Biochemist: An arginine in a loop of bacterial ribosome-binding factor A, our target, meets both chains of this antibody Fv.

The target sequence is: MTRRTERINDLIREELSELLRRSVKDPRLQNFVTVTEVEVSPDLRYAKVFISVLGSEEEKHDVFKALESAGGFLRHELGERLGLRRIPELNFRRDDTMERADRIMRLLKQVNAGGDQGTTDEEPGEGTPEA

The starting antibody is: VH: EVQLVQSGAEVKKPGESLKISCKGSGYYFTYFRIGWVRQMPGKGLEWMGDIQPYVEEITYSEKFKVQVTISADKSISTAYLQWSSLKASDTAMYYCARNAQVGGGRTAEGFAYWGQGTLVTVSS VL: DIVMTQTPLSLSVTPGQPASISCRSSQSLVNEFGYSYLHWYLQKPGQSPQLLIYKVSNRYSGVPDRFSGSGSGTDFTLKISRVEAEDVGVYYCSQYNPDSDTFGQGTKVEIK

This is the structural model for those sequences.
């Protein structure tokens, strides 16, 4: 069901974000990595995990290699934490949305440098997680 | 403190329906699975199935999956075990149980909390 | 379907003496990450079960250190280094996997 899938997406995003901040020892994964979105397949076998990385293209490549290497560990840790018997296989995908938003904000500031400060902040957070 | 309080003993006849309950308190009900375990008189423990109340993920033992229905109402922190048509062979003690929490783990660490049991007697 | 087999099914022990209970699974309990979700419970007469050991060898909170668990693969053991009167009851091993939990048939421990 779409509503159940959305709840699972949120659980995975939240717990995976915590794992990346606190439990993964790989230094490539401890800074400037954000889980932006999770999409589980309808059969719950696979999850697309969208990752935003701030850094050079080489640093981004290194992060994704580290994520691929850590995938089994992360899936195991999620299984321990989520209260679910079946944890989907994780497929990490690059998400450039935050970098595009940041670049757009810099361009807007450059255009407005003549005296006006833009305040186009994006996105309000949505949802109050029950945690 | 974590508590699981079950509904009271039941005496039923074959063919009747029954729904027994397990109310959890002292913890966030939706964070943990609730399992059901049968113990026939003088016999050992048998896992029947469980439910994760937030996403409503239900897993049944193959032996029990067509015999019972597991459900939960998270608004009142209660899990249920239900029969549509009882048999004399359903006479047993029924426990609900919640997994341990050890560090961040709360799924596979074993059943640390148990209800007091609901005795179901089915006889003509 | 994993079958858990306990031996012995009944055990009489002199107070203060050791006891040992074996649990065998019909297939390896080592999952893809190298963990085994093998647990031990005690059900004292007239009571609900209580968790003693989780994940092979870890004592649950409040469990005396005379209880220890060990094993790997398909063979697991619960040891009580010095049996006390309060240890009487039925001991169960269990396993967890994504499809099901399975209990052993139980080992009744009595004091001689």

Structural biologist: That is Arg85, in a loop spanning Gly83 to Arg86; helices supply the rest of the site. All structures and outcomes here are model predictions, untested by experiment. Antibody residues carry VH or VL, target residues go unprefixed, and numbering is sequential along each chain.

Biochemist: What happens with VH Gly104Pro and VL Asp101Pro?

Structural biologist: The glycine grazes Glu80 and Arg81, while the aspartate forms a salt bridge with Arg85. This variant is a far poorer predicted binder than the parent, our best design so far. No reliable pose emerges. Lost charge pairing or proline's rigid backbone could be responsible.

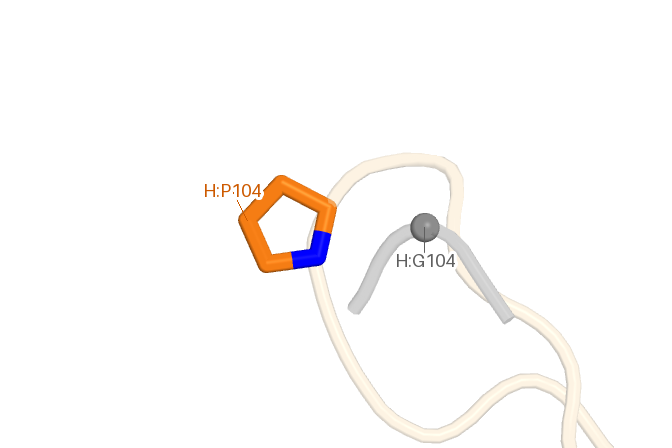
VH Gly104Pro is overlaid on the parent's pose, old side chain gray and new orange, with no target residues (blue elsewhere) near enough to draw. Each close-up shows one of several predicted models, with close polar atoms joined by dashes; the text follows the consensus of the predictions, so the two can differ.

Biochemist: And VH Arg33Tyr with VH Glu57Gln?

Structural biologist: The original residues hydrogen-bond to the backbone of Gly83 and Arg85, respectively. The calculation strongly disfavors the pair and cannot place the antibody with confidence. The hold on the loop may suffer through either edit.

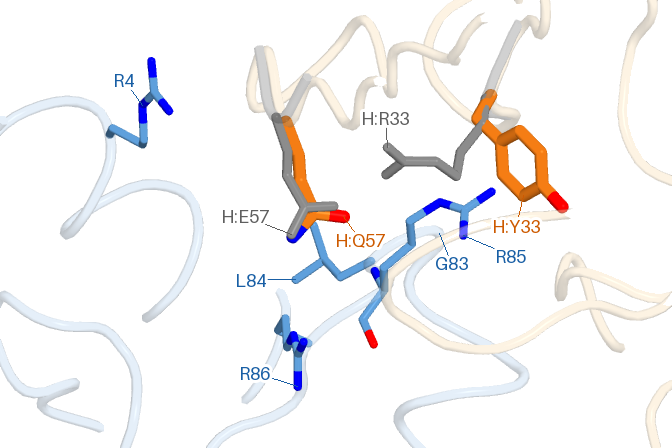
VH Arg33Tyr and Glu57Gln are overlaid on the parent's pose near Gly83, Leu84 and Arg85.

Biochemist: What about VH Tyr31Arg?

Structural biologist: The tyrosine has no lasting target contact. The edit is predicted to strengthen binding and is carried forward. Arginine forms salt bridges with Glu14 and Glu15, so its long, positive side chain probably suits this acidic patch of helix.

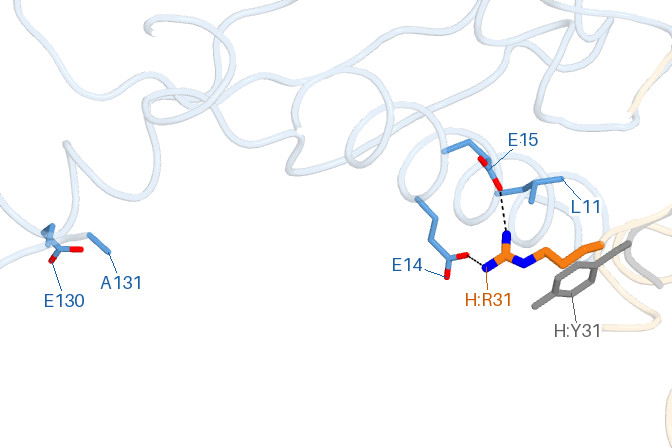
VH Tyr31Arg is shown with Leu11, Glu14 and Glu15.

Biochemist: How do VH Gln52His and VL Phe33Tyr fare?

Structural biologist: The glutamine rests against Leu84, the phenylalanine against Arg75 and His76. The calculation favors this variant, which becomes the parent. Histidine contacts Gly83 and Leu84 and hydrogen-bonds to the Leu82 backbone, while tyrosine stays against His76. The added bond may explain the gain, though neither edit is isolated.

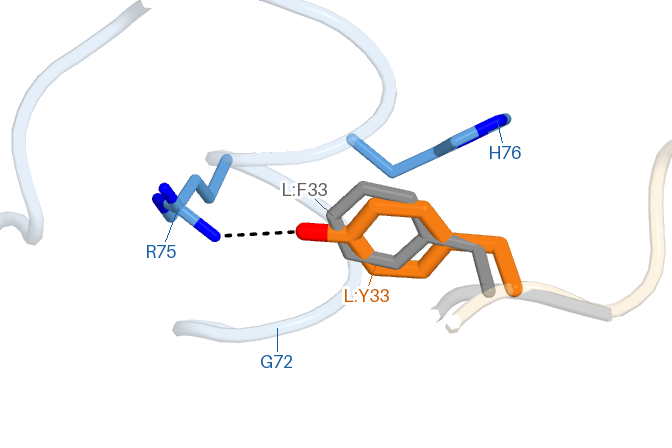
VL Phe33Tyr appears beside Gly72, Arg75 and His76.

Biochemist: What does VL Pro98Trp do?

Structural biologist: This CDR-L3 proline only brushes Arg85 and Arg86. Replacing it is predicted to weaken binding greatly. Tryptophan lies against Arg85 and Ile87, and salt bridges appear elsewhere, so the contacts don't explain the loss. Perhaps proline shapes the antibody loop for its neighbors.

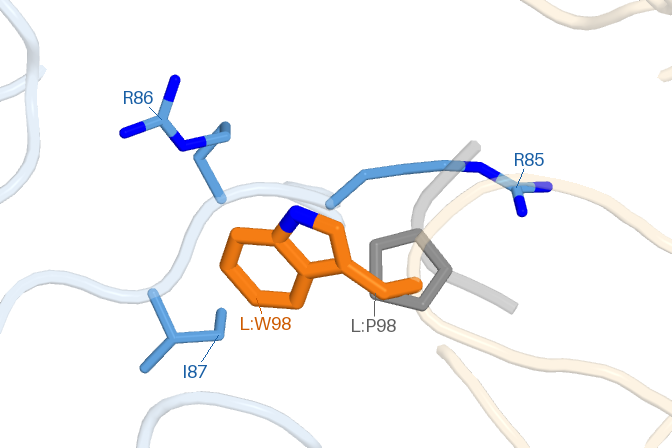
VL Pro98Trp is drawn with Arg85, Arg86 and Ile87.

Biochemist: And VH Arg31Trp?

Structural biologist: The arginine pairs with Glu14 and Glu15. With tryptophan, the antibody is less likely to bind, by the model. Like the earlier tyrosine, it finds no stable contact, suggesting that charge matters more here than bulk.

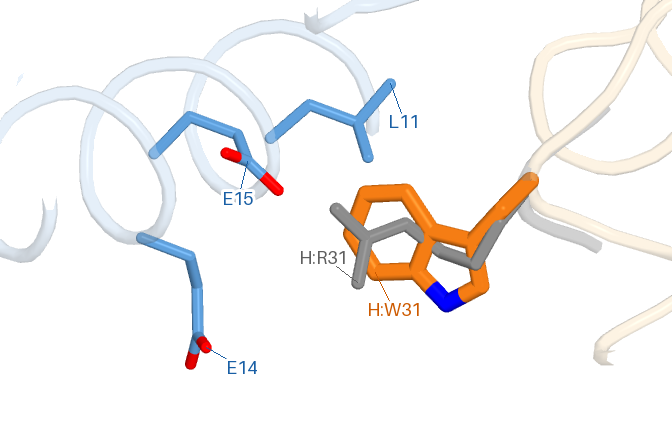
VH Arg31Trp appears with Leu11, Glu14 and Glu15.

Biochemist: What about VH Val55Asp?

Structural biologist: This CDR-H2 valine sits against Arg7, Ile8 and Leu11. The edit is heavily disfavored by the calculation. Aspartate holds no contact, the pose shifts, and VH Glu57 lets go of Leu84 and the Arg85 backbone. A charge is probably costly beside these hydrophobic side chains.

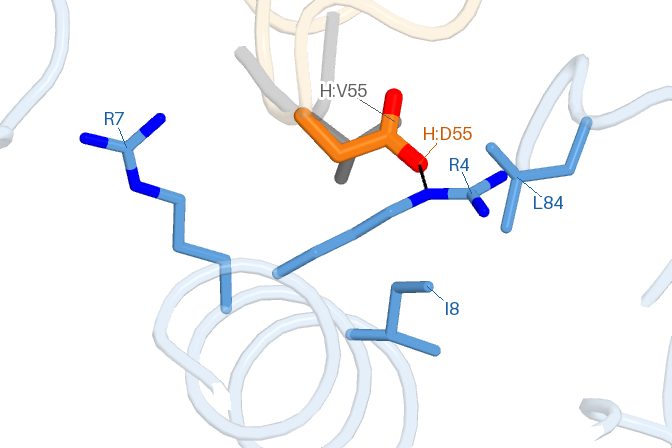
VH Val55Asp is shown near Arg4, Arg7, Ile8 and Leu84, with the parent overlaid on the variant's pose.

Biochemist: Suppose VH Tyr54Leu comes with VH Thr107Gln?

Structural biologist: The tyrosine lies against Arg7 and Leu11 and hydrogen-bonds to Asp10. The threonine, in CDR-H3, bonds to the backbone of Gly79, Glu80 and Gly83. The result is a poorer predicted binder. Leucine keeps only Leu11, while glutamine touches Gly83 and bonds to the Leu84 backbone instead. Either set of lost hydrogen bonds could matter.

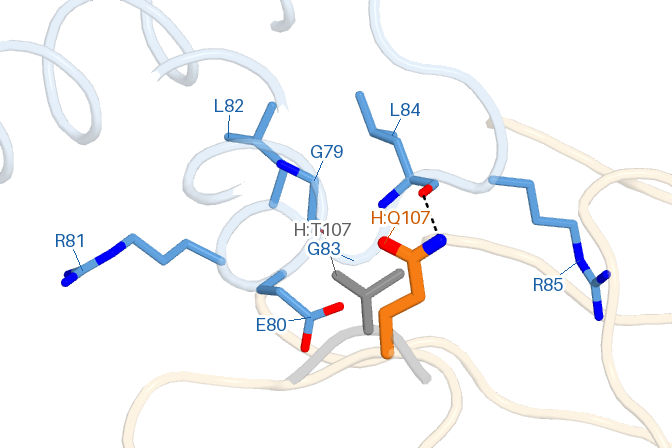
VH Thr107Gln is drawn beside the stretch from Gly79 to Arg85.

Biochemist: And VH Arg106Gly with VL Tyr96Arg?

Structural biologist: VH Arg106 pairs with Glu15 and bonds to the backbone of Glu80 and Arg81; the tyrosine leans on Arg85. Together the edits are predicted to weaken binding. Glycine scarcely reaches Glu80, and the new arginine puts positive charge near Arg85. Both lost contacts and repulsion are plausible causes.

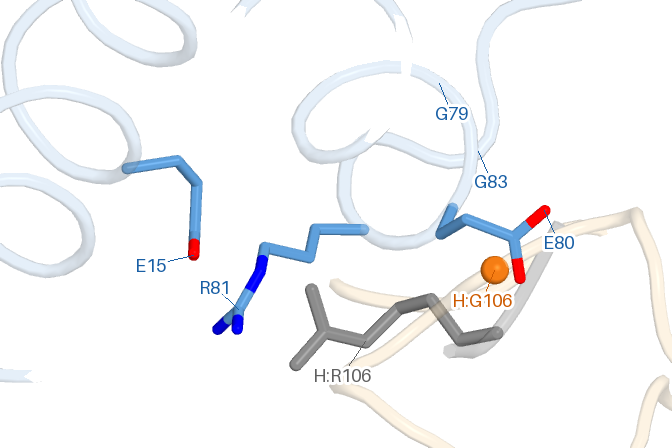
VH Arg106Gly appears with Glu15, Glu80 and Arg81.

Biochemist: How about VH Tyr28Asn and VH Val55Ala?

Structural biologist: The tyrosine makes no consistent contact, and the valine meets Arg7, Ile8 and Leu11. This is a better predicted binder, so both edits are kept. Asparagine also stays clear of the target, and alanine only skims it. Meanwhile VH Arg31 settles against Leu11 and Glu15, and VH Glu56 pairs with Arg7. A smaller side chain may let its neighbors fit better, but either edit could contribute.

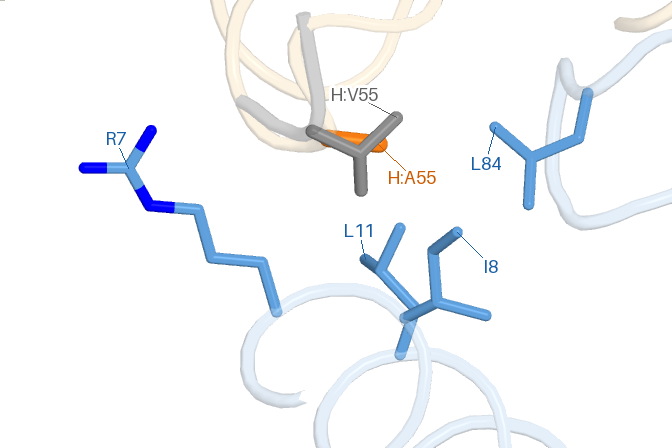
VH Val55Ala is shown among Arg7, Ile8, Leu11 and Leu84.

Biochemist: What of VH Arg33Lys with VL Asp101Glu?

Structural biologist: The arginine bonds to the Gly83 backbone, and the aspartate pairs with Arg85. By the model, the variant is far less likely to bind. Glutamate keeps the salt bridge, but lysine touches Gly83 without the hydrogen bond, and VH Arg31 loses Glu15. Since both charges are preserved, side-chain shape and length seem to matter.

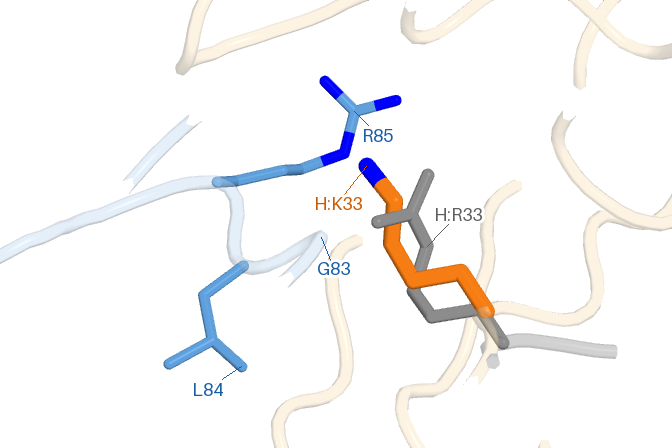
VH Arg33Lys is drawn with Gly83, Leu84 and Arg85.

Biochemist: And VH Asp50Gly with VH Thr107Glu?

Structural biologist: This aspartate also pairs with Arg85, and the threonine bonds to the backbone where the target's helix ends. Binding is predicted to weaken sharply. Glycine loses the salt bridge, and glutamate rests against Glu80 and Gly83 without threonine's hydrogen bonds. Repulsion from Glu80 may add to those losses.

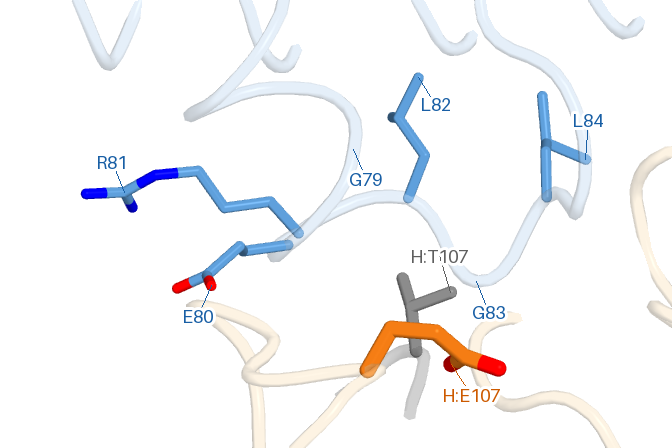
VH Thr107Glu appears beside the stretch from Gly79 to Leu84.

Biochemist: What happens with VH Arg33Trp and VH His52Gln?

Structural biologist: The parent's residues bond to the backbone at Gly83 and Leu82, respectively. The variant is a much poorer predicted binder, with no trustworthy pose to inspect. Tryptophan might crowd the loop, and both bonds may be lost.

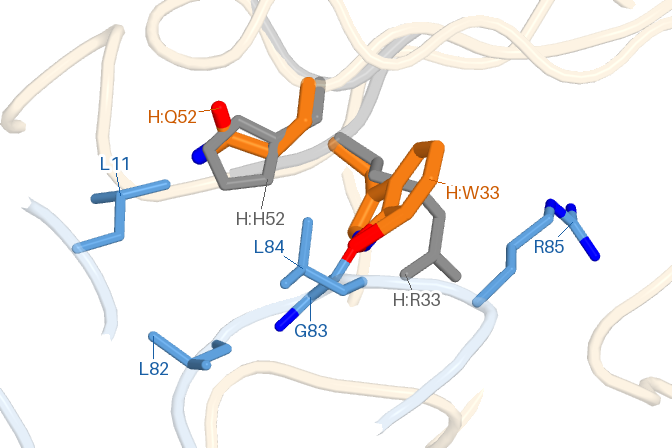
VH Arg33Trp and His52Gln are shown with Leu11 and Leu82 through Arg85.

Biochemist: What if VH His52Gln comes with VH Tyr54Phe?

Structural biologist: Besides their packing, histidine bonds to the Leu82 backbone and tyrosine to Asp10. The calculation disfavors this pair. Glutamine still touches Leu84, and phenylalanine keeps Arg7 and Leu11, but both hydrogen bonds disappear. Packing alone apparently falls short at one or both positions.

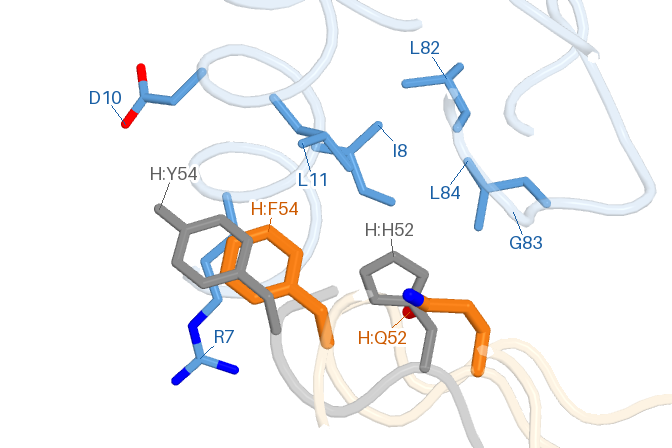
VH His52Gln and Tyr54Phe appear with Arg7, Asp10, Leu11, Leu82 and Leu84.

Biochemist: And VH Tyr54Asp alone?

Structural biologist: The tyrosine spans Arg7, Asp10 and Leu11. Aspartate there is predicted to weaken binding. It gains a salt bridge with Arg7, but VH Glu56 loses its own, so the exchange probably fails to repay the ring's packing and hydrogen bond.

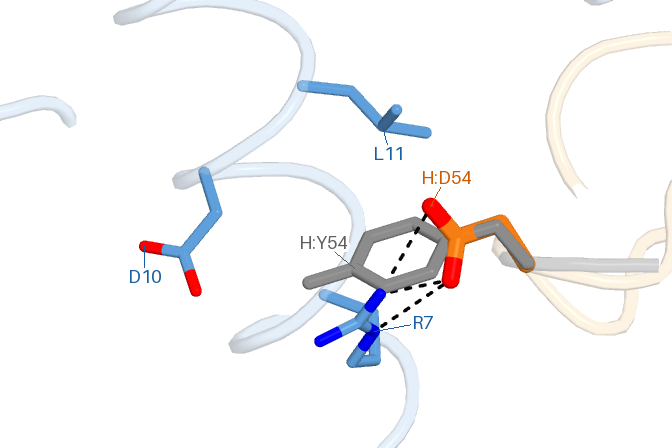
VH Tyr54Asp is drawn with Arg7, Asp10 and Leu11.

Biochemist: What does VH Ala55Gln do?

Structural biologist: Alanine lightly touches Arg4, Arg7, Ile8, Leu11 and Leu84. The model makes this variant much less likely to bind. Glutamine presses against Leu84, while VH Arg31 loses its bridge to Glu14 and VH Tyr54 its bond to Asp10. A longer, polar side chain probably displaces its neighbors.

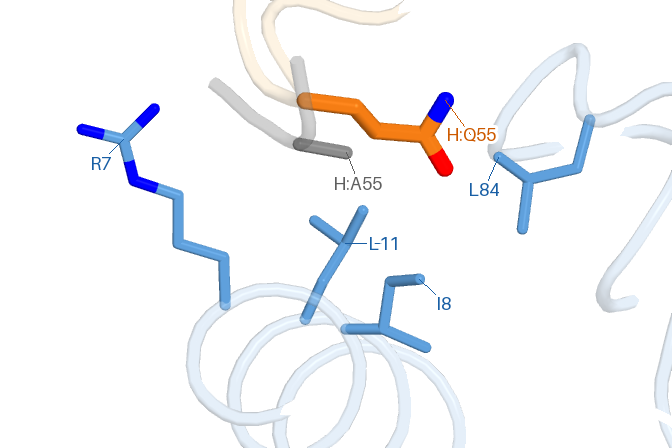
VH Ala55Gln is shown among Arg7, Ile8, Leu11 and Leu84.

Biochemist: Which design is best overall?

Structural biologist: The one carrying VH Tyr28Asn, Tyr31Arg, Gln52His and Val55Ala, plus VL Phe33Tyr. It is a far better predicted binder than the start.

Its sequence is: VH: EVQLVQSGAEVKKPGESLKISCKGSGYNFTRFRIGWVRQMPGKGLEWMGDIHPYAEEITYSEKFKVQVTISADKSISTAYLQWSSLKASDTAMYYCARNAQVGGGRTAEGFAYWGQGTLVTVSS VL: DIVMTQTPLSLSVTPGQPASISCRSSQSLVNEYGYSYLHWYLQKPGQSPQLLIYKVSNRYSGVPDRFSGSGSGTDFTLKISRVEAEDVGVYYCSQYNPDSDTFGQGTKVEIK

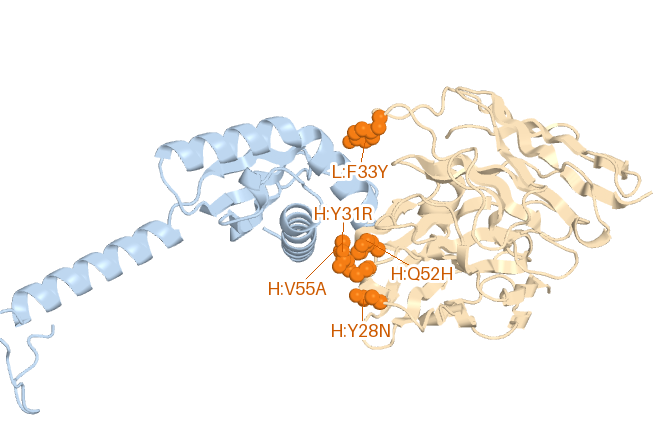
The final complex shows the target in pale blue, the antibody in pale orange and the changed side chains as orange spheres.

Biochemist: So what does this target want from a binder?

Structural biologist: The predictions favor arginine at VH 31 for Glu14 and Glu15, tyrosine at VH 54 for Arg7, Asp10 and Leu11, a small nonpolar residue at VH 55, and proline at VL 98. With less certainty, because those edits come in pairs, they favor aspartates at VH 50 and VL 101 around Arg85, and hydrogen bonds to the target backbone from VH Arg33, His52, Arg106 and Thr107. They argue against acidic or long polar side chains at VH 55, tryptophan at VH 31 or VL 98, and assuming that side chains of equal charge are interchangeable near the Arg85 loop.